The starting design was a nanobody directed at a DNA-binding protein from Streptomyces. The target sequence may represent one domain of that protein.

Target: MTLSTTTSAPITPLKPTHQRVAQHFVDGLTTQEITTRTGLSPHTVRQYVRDIRVSVHCPPRCKPHVLVHRLVVTEQVAPPKTDRATPELNAEKRLLLKAVAELSSPRDIALAAKIAPADLRSALDELLDETGAADVTQLVVLAHAWHLLGTKPTGTVESGAAK

Starting nanobody: QVQLVESGGGLVQVGGSLRLSCVVSGSVELVLKTGWYRQAPGKRREMVADISESGRTRYAGSVKGRFTISRDNAKKTSYLQMNNVKPEDTGVYYCRLLSLDDYWGQGTQVTVSS

Folding the sequences together gives this model.
């Protein structure tokens, strides 16, 4: 509860069964792994994920990387943690990271990150390599664990690094 | 709309070779990586190999030197060449295509017999 709210609209807490699925989703489990852990059918897991999108006010058809961002900022899952060292990301990469967390379409991401559309693929590939993230969804979860998305300013206390 | 179709799985003797193929149909806007994963009975799905759009490859330690990932962008196909197979290579092999979304094939069974 030390984090300020990042949303302006109230969210109804997820039901326990939905919260279990949301937590597994943020933890990186596939639908098949979730069905094994919960005993739910794959159809039911997919239906619950659709319900979860509505509950956290994710845009229709939002991609998994946006959904995990919404789940974390609305506090519907445990705060992510990692033993991995926090990467040093320049301002351009931090802007791209924010765009990836909030937007689903490549065009919108490129525009928000101020990257030419033709450069987006290479910029994302580089960001994945630098962070060690296995995919874009894990990238967003790790970014929250590293406090790089909408929480406290990193490295600003006394001798904040030059940009 | 996007489908990944694996082929080439089956029975292979220890020490033998097998080549898996994965054909992507449909359009994927931003492909970052293509890869192969496997799931042995009673285990979680694990990465075997992947290849980035720039051509960088990664391999699980247990297959390095024996398996080779490659791709043919014109045919929208990725390949996993499996050489010198071992009993522990038995499992269901899944093609993965990583974009801003995540796409998986249905899997193809590989069984290594002595």
């Amino acid at each position: 509860m030390t984090l300020s709210t990042t949303t302006s609209a109230p969210i109804t807490p997820l039901k326990p069964t939905h919260q279990r699925v949301a937590q597994h989703f943020v933890d990186g489990l596939t639908t098949q792994e979730i069905t094994t852990r919960t005993g739910l059918s794959p159809h039911t897991v997919r239906q619950y994920v659709r319900d979860i999108r509505v509950s956290v006010h994710c845009p229709p058809r939002c991609k998994p990387h946006v959904l995990v961002h919404r789940l974390v900022v609305t506090e519907q899952v445990a705060p992510p943690k990692t033993d991995r060292a926090t990467p040093e990301l320049n301002a351009e990469k931090r802007l791209l990271l924010k765009a990836v967390a909030e937007l689903s379409s490549p065009r919108d991401i490129a525009l928000a990150a101020k990257i030419a559309p033709a450069d987006l693929r290479s910029a994302l590939d580089e960001l994945l390599d630098e962070t060690g993230a296995a995919d874009v969804t894990q990238l967003v979860v790790l970014a929250h664990a590293w406090h790089l998305l909408g929480t406290k300013p990193t490295g600003t206390v006394e001798s904040g690094a030059a940009k | 709309q996007v489908q990944l179709v694996e082929s080439g799985g089956g029975l292979v003797q220890v020490g033998g070779s097998l080549r898996l193929s994965c054909v992507v149909s449909g359009s994927v806007e931003l492909v970052l990586k293509t890869g192969w994963y496997r799931q042995a009975p009673g285990k979680r799905r694990e990465m075997v190999a992947d290849i980035s759009e720039s051509g960088r490859t990664r391999y699980a330690g247990s297959v390095k030197g024996r398996f080779t990932i490659s791709r043919d962008n014109a045919k929208k196909t990725s390949y996993l060449q499996m050489n010198n197979v071992k009993p522990e290579d038995t499992g269901v092999y899944y093609c993965r295509l990583l974009s801003l979304d995540d796409y998986w094939g249905q899997g193809t069974q590989v069984t290594v017999s002595s």

Residues are numbered sequentially along each chain, not by an antibody scheme. All structures and binding outcomes here were computed, not measured.

The nanobody sat across several helices and loops of the target. In CDR1, E29 rested on target P106, L30 and L32 lay against target L120, R121 and L124, and V31 made a backbone hydrogen bond to target R121. In CDR2, E53 also leaned on target R121, while R56 formed salt bridges with target D125 and D129.

In CDR3, L100 nestled among target K63, P106, I109 and V136, and D101 touched that same lysine. Binder R96 paired with target D135, which also had binder L98 and D102 beside it. Framework residues R44 and R45 reached target E33 and Q32, respectively. Each step below was made on the best design so far, called the parent.

## Step 1: L30D/L32Y

L30D/L32Y gave a far poorer predicted binder. In the parent, these leucines covered target L120, R121 and L124, but the variant could not be placed reliably. A charge beside the nonpolar patch may have been costly, or the tyrosine too bulky; the paired edits cannot distinguish these causes.

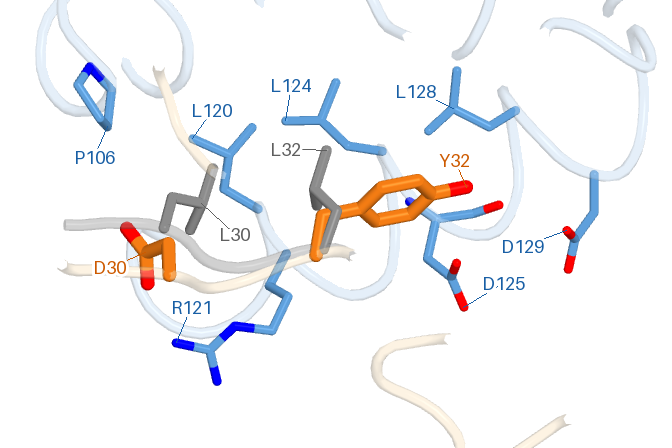
L30D/L32Y laid onto the parent's pose near target L120, R121 and L124, with old side chains gray, new ones orange and target residues blue. Dashes in these pictures mark polar contacts in a single prediction; the text follows the consensus of the predictions, so the two can differ.

## Step 2: S52R

With S52R, predicted affinity was much lower. The serine had only grazed target D125, and the variant found no dependable pose. Although arginine complements an aspartate in charge, this position may have lacked room for so long a side chain.

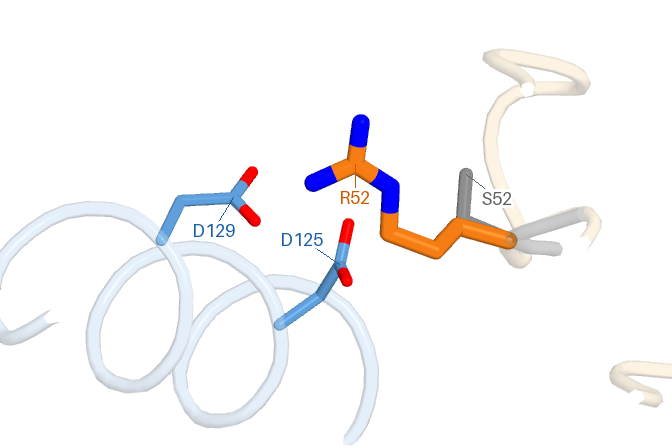
S52R superimposed on the parent's pose, beside target D125 and D129.

## Step 3: S54D

S54D made the modelled interface deteriorate sharply. Serine had brushed target D125, whereas aspartate kept no lasting contact with the target. Repulsion between the two carboxylates is a plausible explanation.

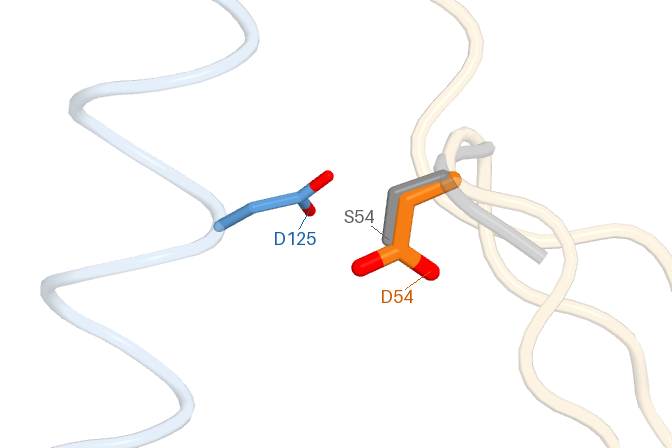
S54D beside target D125.

## Step 4: S99F

The S99F variant was far inferior by the score. Its serine had lain at the edge of target V136, and with phenylalanine no convincing complex emerged. That faint original contact explains little, though a large ring might have disturbed CDR3.

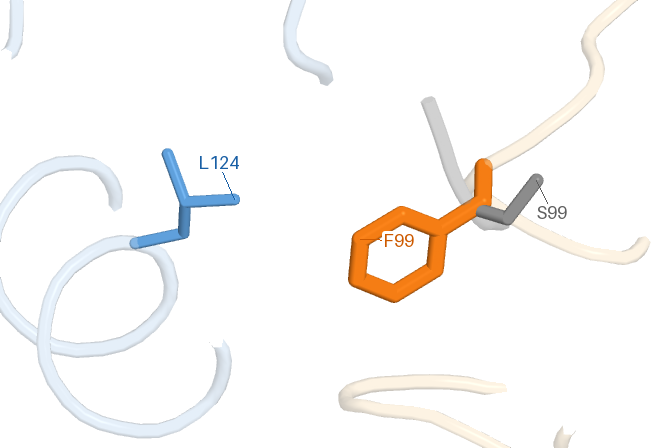
S99F overlaid on the parent's pose, with target L124.

## Step 5: S54T/D101N

Predicted affinity was far lower for S54T/D101N. Binder S54 had skimmed target D125 and binder D101 had rested on target K63; the variant's placement was uncertain. Both edits are chemically modest, and the contacts do not explain so large a loss.

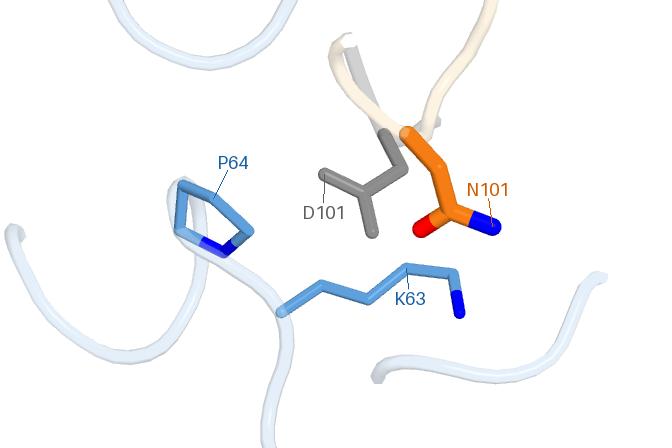
D101N laid onto the parent's pose, near target K63 and P64.

## Step 6: S54R/R96D

S54R/R96D produced a much poorer predicted binder, with no trustworthy pose. Binder R96 had formed a salt bridge with target D135, so reversing its charge could have turned attraction into repulsion. The new arginine at position 54, where serine had lightly met target D125, may also have contributed.

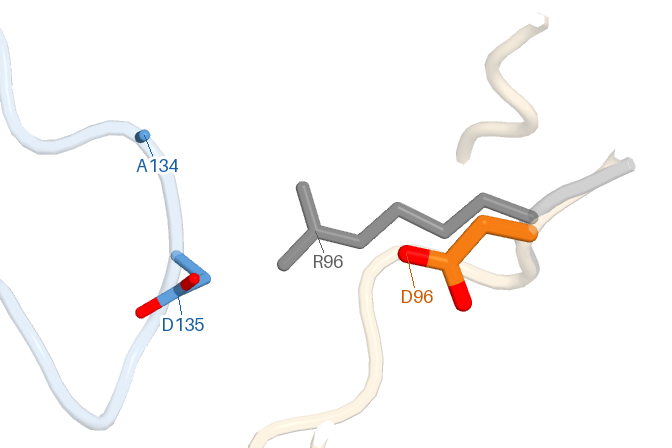
R96D placed on the parent's pose, beside target A134 and D135.

## Step 7: V31S/L32W

The modelled interface deteriorated greatly with V31S/L32W. Both original residues had engaged target R121, and the leucine also met target L124, but the variant had no well-defined position. Serine can in principle keep a backbone hydrogen bond, so crowding by tryptophan or a change in loop shape seems a likelier cause.

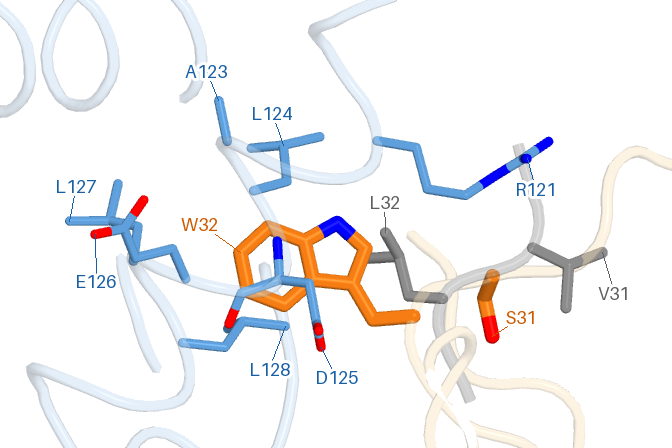
V31S/L32W overlaid on the parent's pose, near target R121, L124 and L128.

## Step 8: L100K/D101M

L100K/D101M left predicted affinity about the same, and the parent was retained. The nanobody, however, adopted a different pose. Position 100 exchanged its largely nonpolar pocket for a salt bridge with target D135, while position 101 moved from target K63 to target L29. The tie therefore did not show that lysine suited the original pocket.

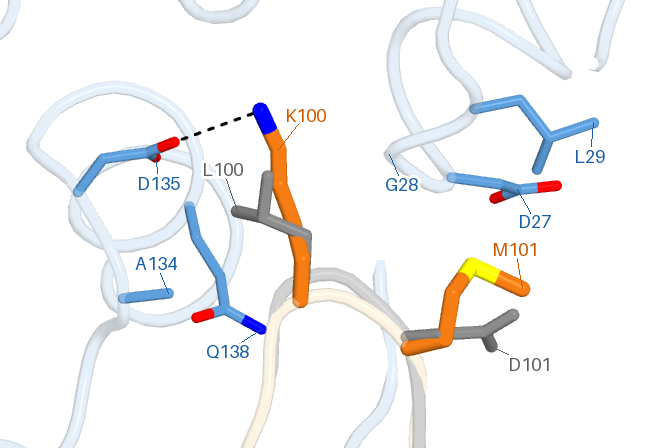
L100K/D101M with the parent laid onto the new pose, near target L29 and D135.

## Step 9: S99G/D101R

S99G/D101R was markedly inferior by the score. The parent's residues had touched target V136 and K63, respectively, while the variant's contacts could not be assigned. Arginine may have repelled the target lysine, and glycine may have loosened the loop.

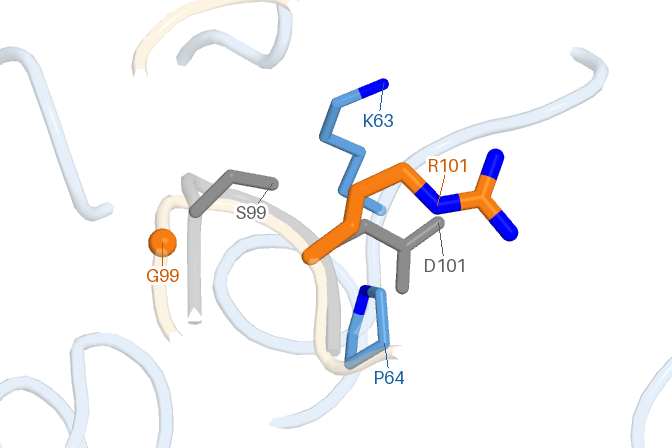
S99G/D101R superimposed on the parent's pose, beside target K63 and P64.

## Step 10: E29A

E29A alone yielded a far poorer predicted binder. Glutamate had lain against target P106, and the shortened variant lacked a reliable pose. Charged side chains also pack through their methylene groups, and alanine perhaps could not reach the proline ring.

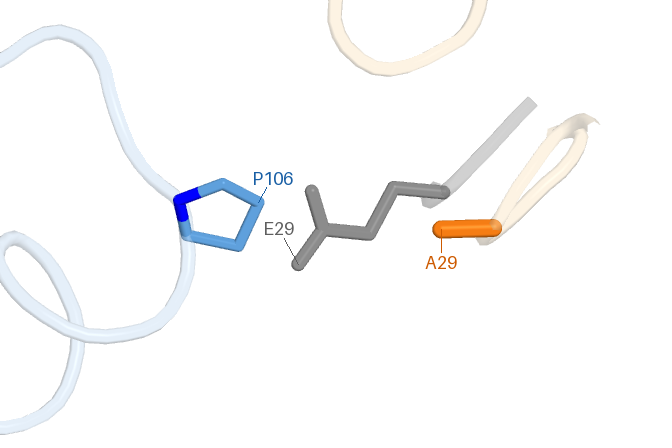
E29A laid onto the parent's pose, with target P106.

## Step 11: S52R/D102S

With S52R/D102S, predicted affinity was much lower, and no clear binding position emerged. D102S removed a negative charge near target D135, which should ease repulsion. Any benefit may have been masked by S52R, near target D125, which had been damaging alone in step 2.

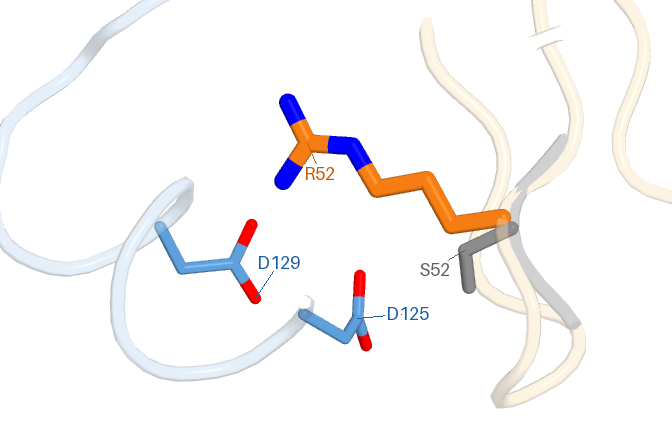
S52R from the paired edit, overlaid on the parent's pose near target D125 and D129.

## Step 12: S52V/D102T

S52V/D102T improved the modelled interface, and this variant became the parent. Valine, like serine, only skimmed target D125. Threonine lightly touched target D135 without the like charge of the old aspartate. Meanwhile, binder R96 traded its salt bridge with target D135 for a hydrogen bond to the backbone of target A134. Relief of repulsion is a reasonable inference, but neither edit was tested alone.

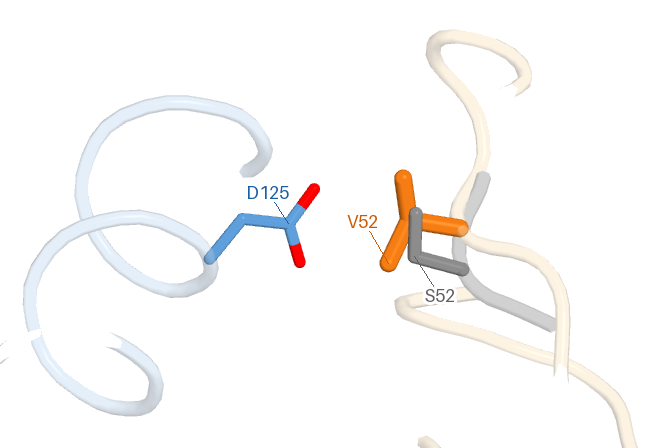
S52V beside target D125.

## Step 13: L30F

L30F was a comparable predicted binder to the new parent and was not kept. Phenylalanine preserved leucine's contacts with target P106, L120 and R121 and extended to L124. Binder K33 and R58 also gained salt bridges with target D125 and D129, respectively. The site apparently accepted a larger hydrophobic group, yet the added contacts brought no clear advantage.

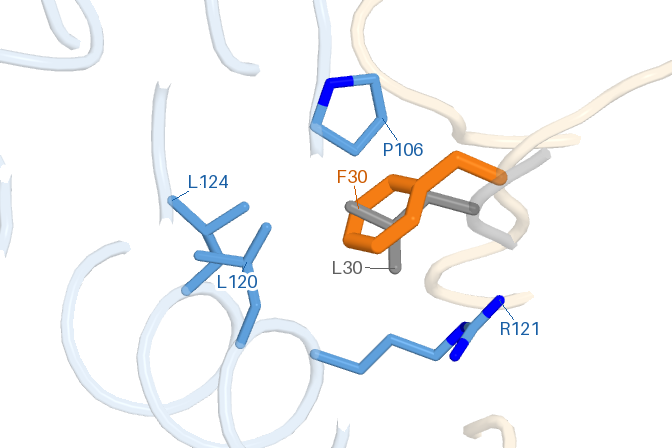
L30F among target P106, L120, R121 and L124.

## Step 14: L98N

L98N was far inferior by the score. Leucine had pressed against target D135, whereas asparagine hydrogen-bonded to the backbone of target A134. Binder R96 regained its salt bridge with target D135, and binder T102 formed a hydrogen bond to the same aspartate. These polar gains seemingly could not replace the leucine's packing.

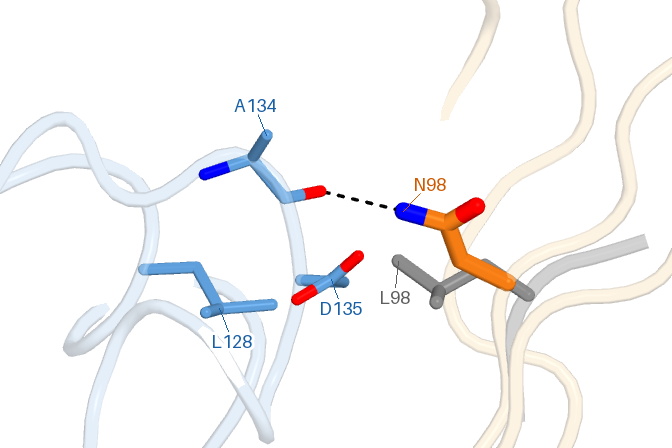
L98N near target L128, A134 and D135.

## Step 15: L98G

L98G gave much lower predicted affinity. Glycine made no persistent target contact, and binder R96 lost its hydrogen bond to target A134, although binder L32 and K33 picked up contacts around target L128, A133 and A134. Together with step 14, this suggested that position 98 needed nonpolar bulk, even beside an acidic residue.

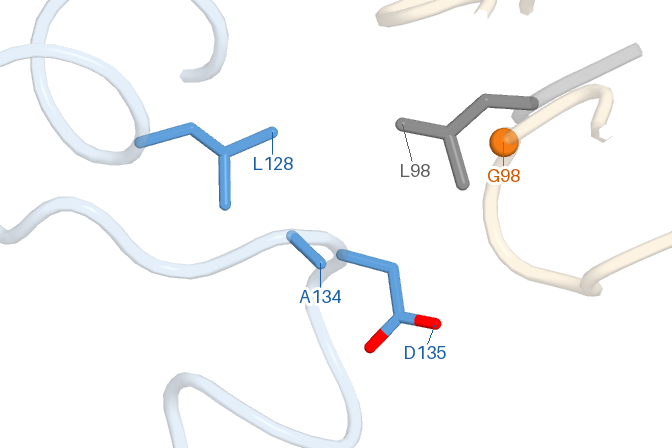
L98G with target L128, A134 and D135.

## Step 16: L100F/D101W

With L100F/D101W, the modelled interface deteriorated severely. The parent fitted leucine among target K63, P106, I109 and V136, with aspartate alongside, but the variant could not be positioned with confidence. Two adjacent aromatic residues may have overfilled the site.

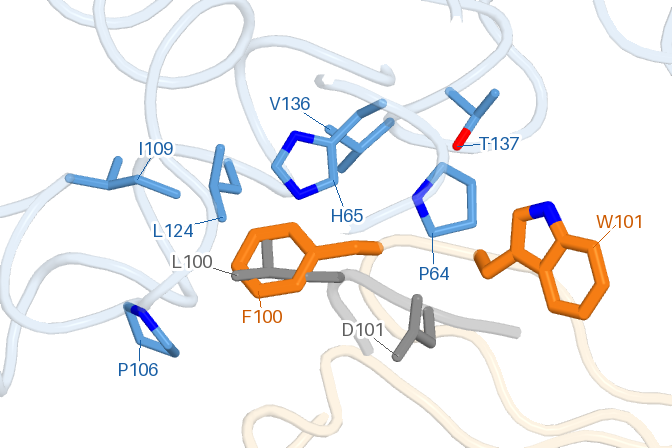
L100F/D101W near target P64, P106, I109 and V136.

## Step 17: S99M/L100V

S99M/L100V made a far poorer predicted binder, again without a settled pose. Valine may have been too short to fill the leucine's pocket, or methionine too large where serine had just reached target V136.

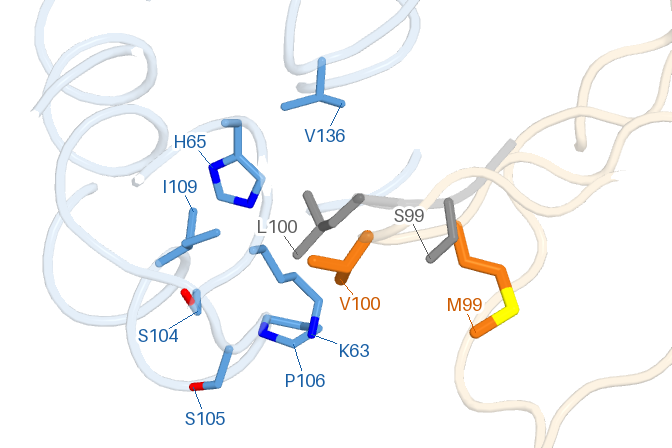
S99M/L100V laid onto the parent's pose, near target K63, P106, I109 and V136.

## Step 18: K33R

K33R gave higher predicted affinity and was carried forward. Lysine had scarcely reached target D129, whereas arginine formed salt bridges with both target D125 and D129 and lay against target L128. Because the charge was unchanged, the gain probably came from the reach and shape of the guanidinium group, which can engage several partners at once.

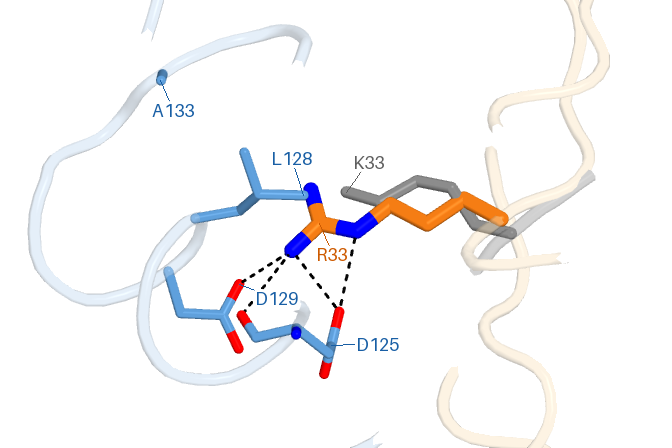
K33R with target D125, L128, D129 and A133.

## The design and its target

The best design combined S52V/D102T with K33R and was a far better predicted binder than the start.

Its sequence: QVQLVESGGGLVQVGGSLRLSCVVSGSVELVLRTGWYRQAPGKRREMVADIVESGRTRYAGSVKGRFTISRDNAKKTSYLQMNNVKPEDTGVYYCRLLSLDTYWGQGTQVTVSS

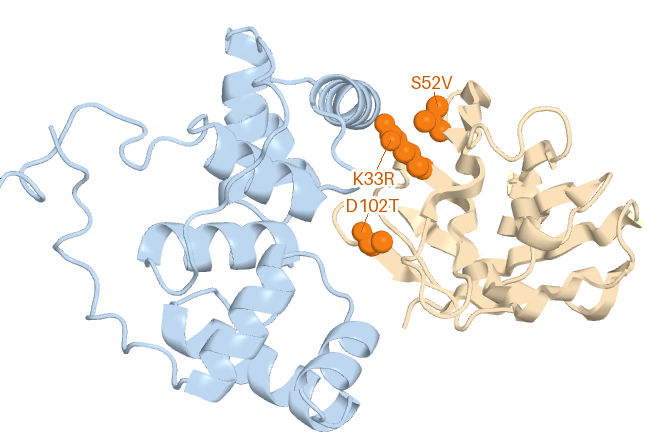
The whole final complex, with the target pale blue, the binder pale orange and the side chains from K33R/S52V/D102T as orange spheres.

The predictions favored arginines at binder positions 33 and 56, facing the acidic target pair D125 and D129. They also favored hydrophobic side chains at binder positions 30 and 32 against target L120, R121 and L124, leucine at 98 beside target D135, and leucine at 100 in the pocket lined by target P106, I109 and V136. Binder E29, E53, R96 and D101 completed the interface, and compact, uncharged residues at 52 and 102 were favored as a pair.

The predictions argued against arginine at binder position 52, aspartate at 54, phenylalanine at 99, and trimming E29 or replacing L98 with a small or polar residue. In these models, the target rewarded positive charge where it could fit against the acidic helix, with the surrounding hydrophobic packing left intact.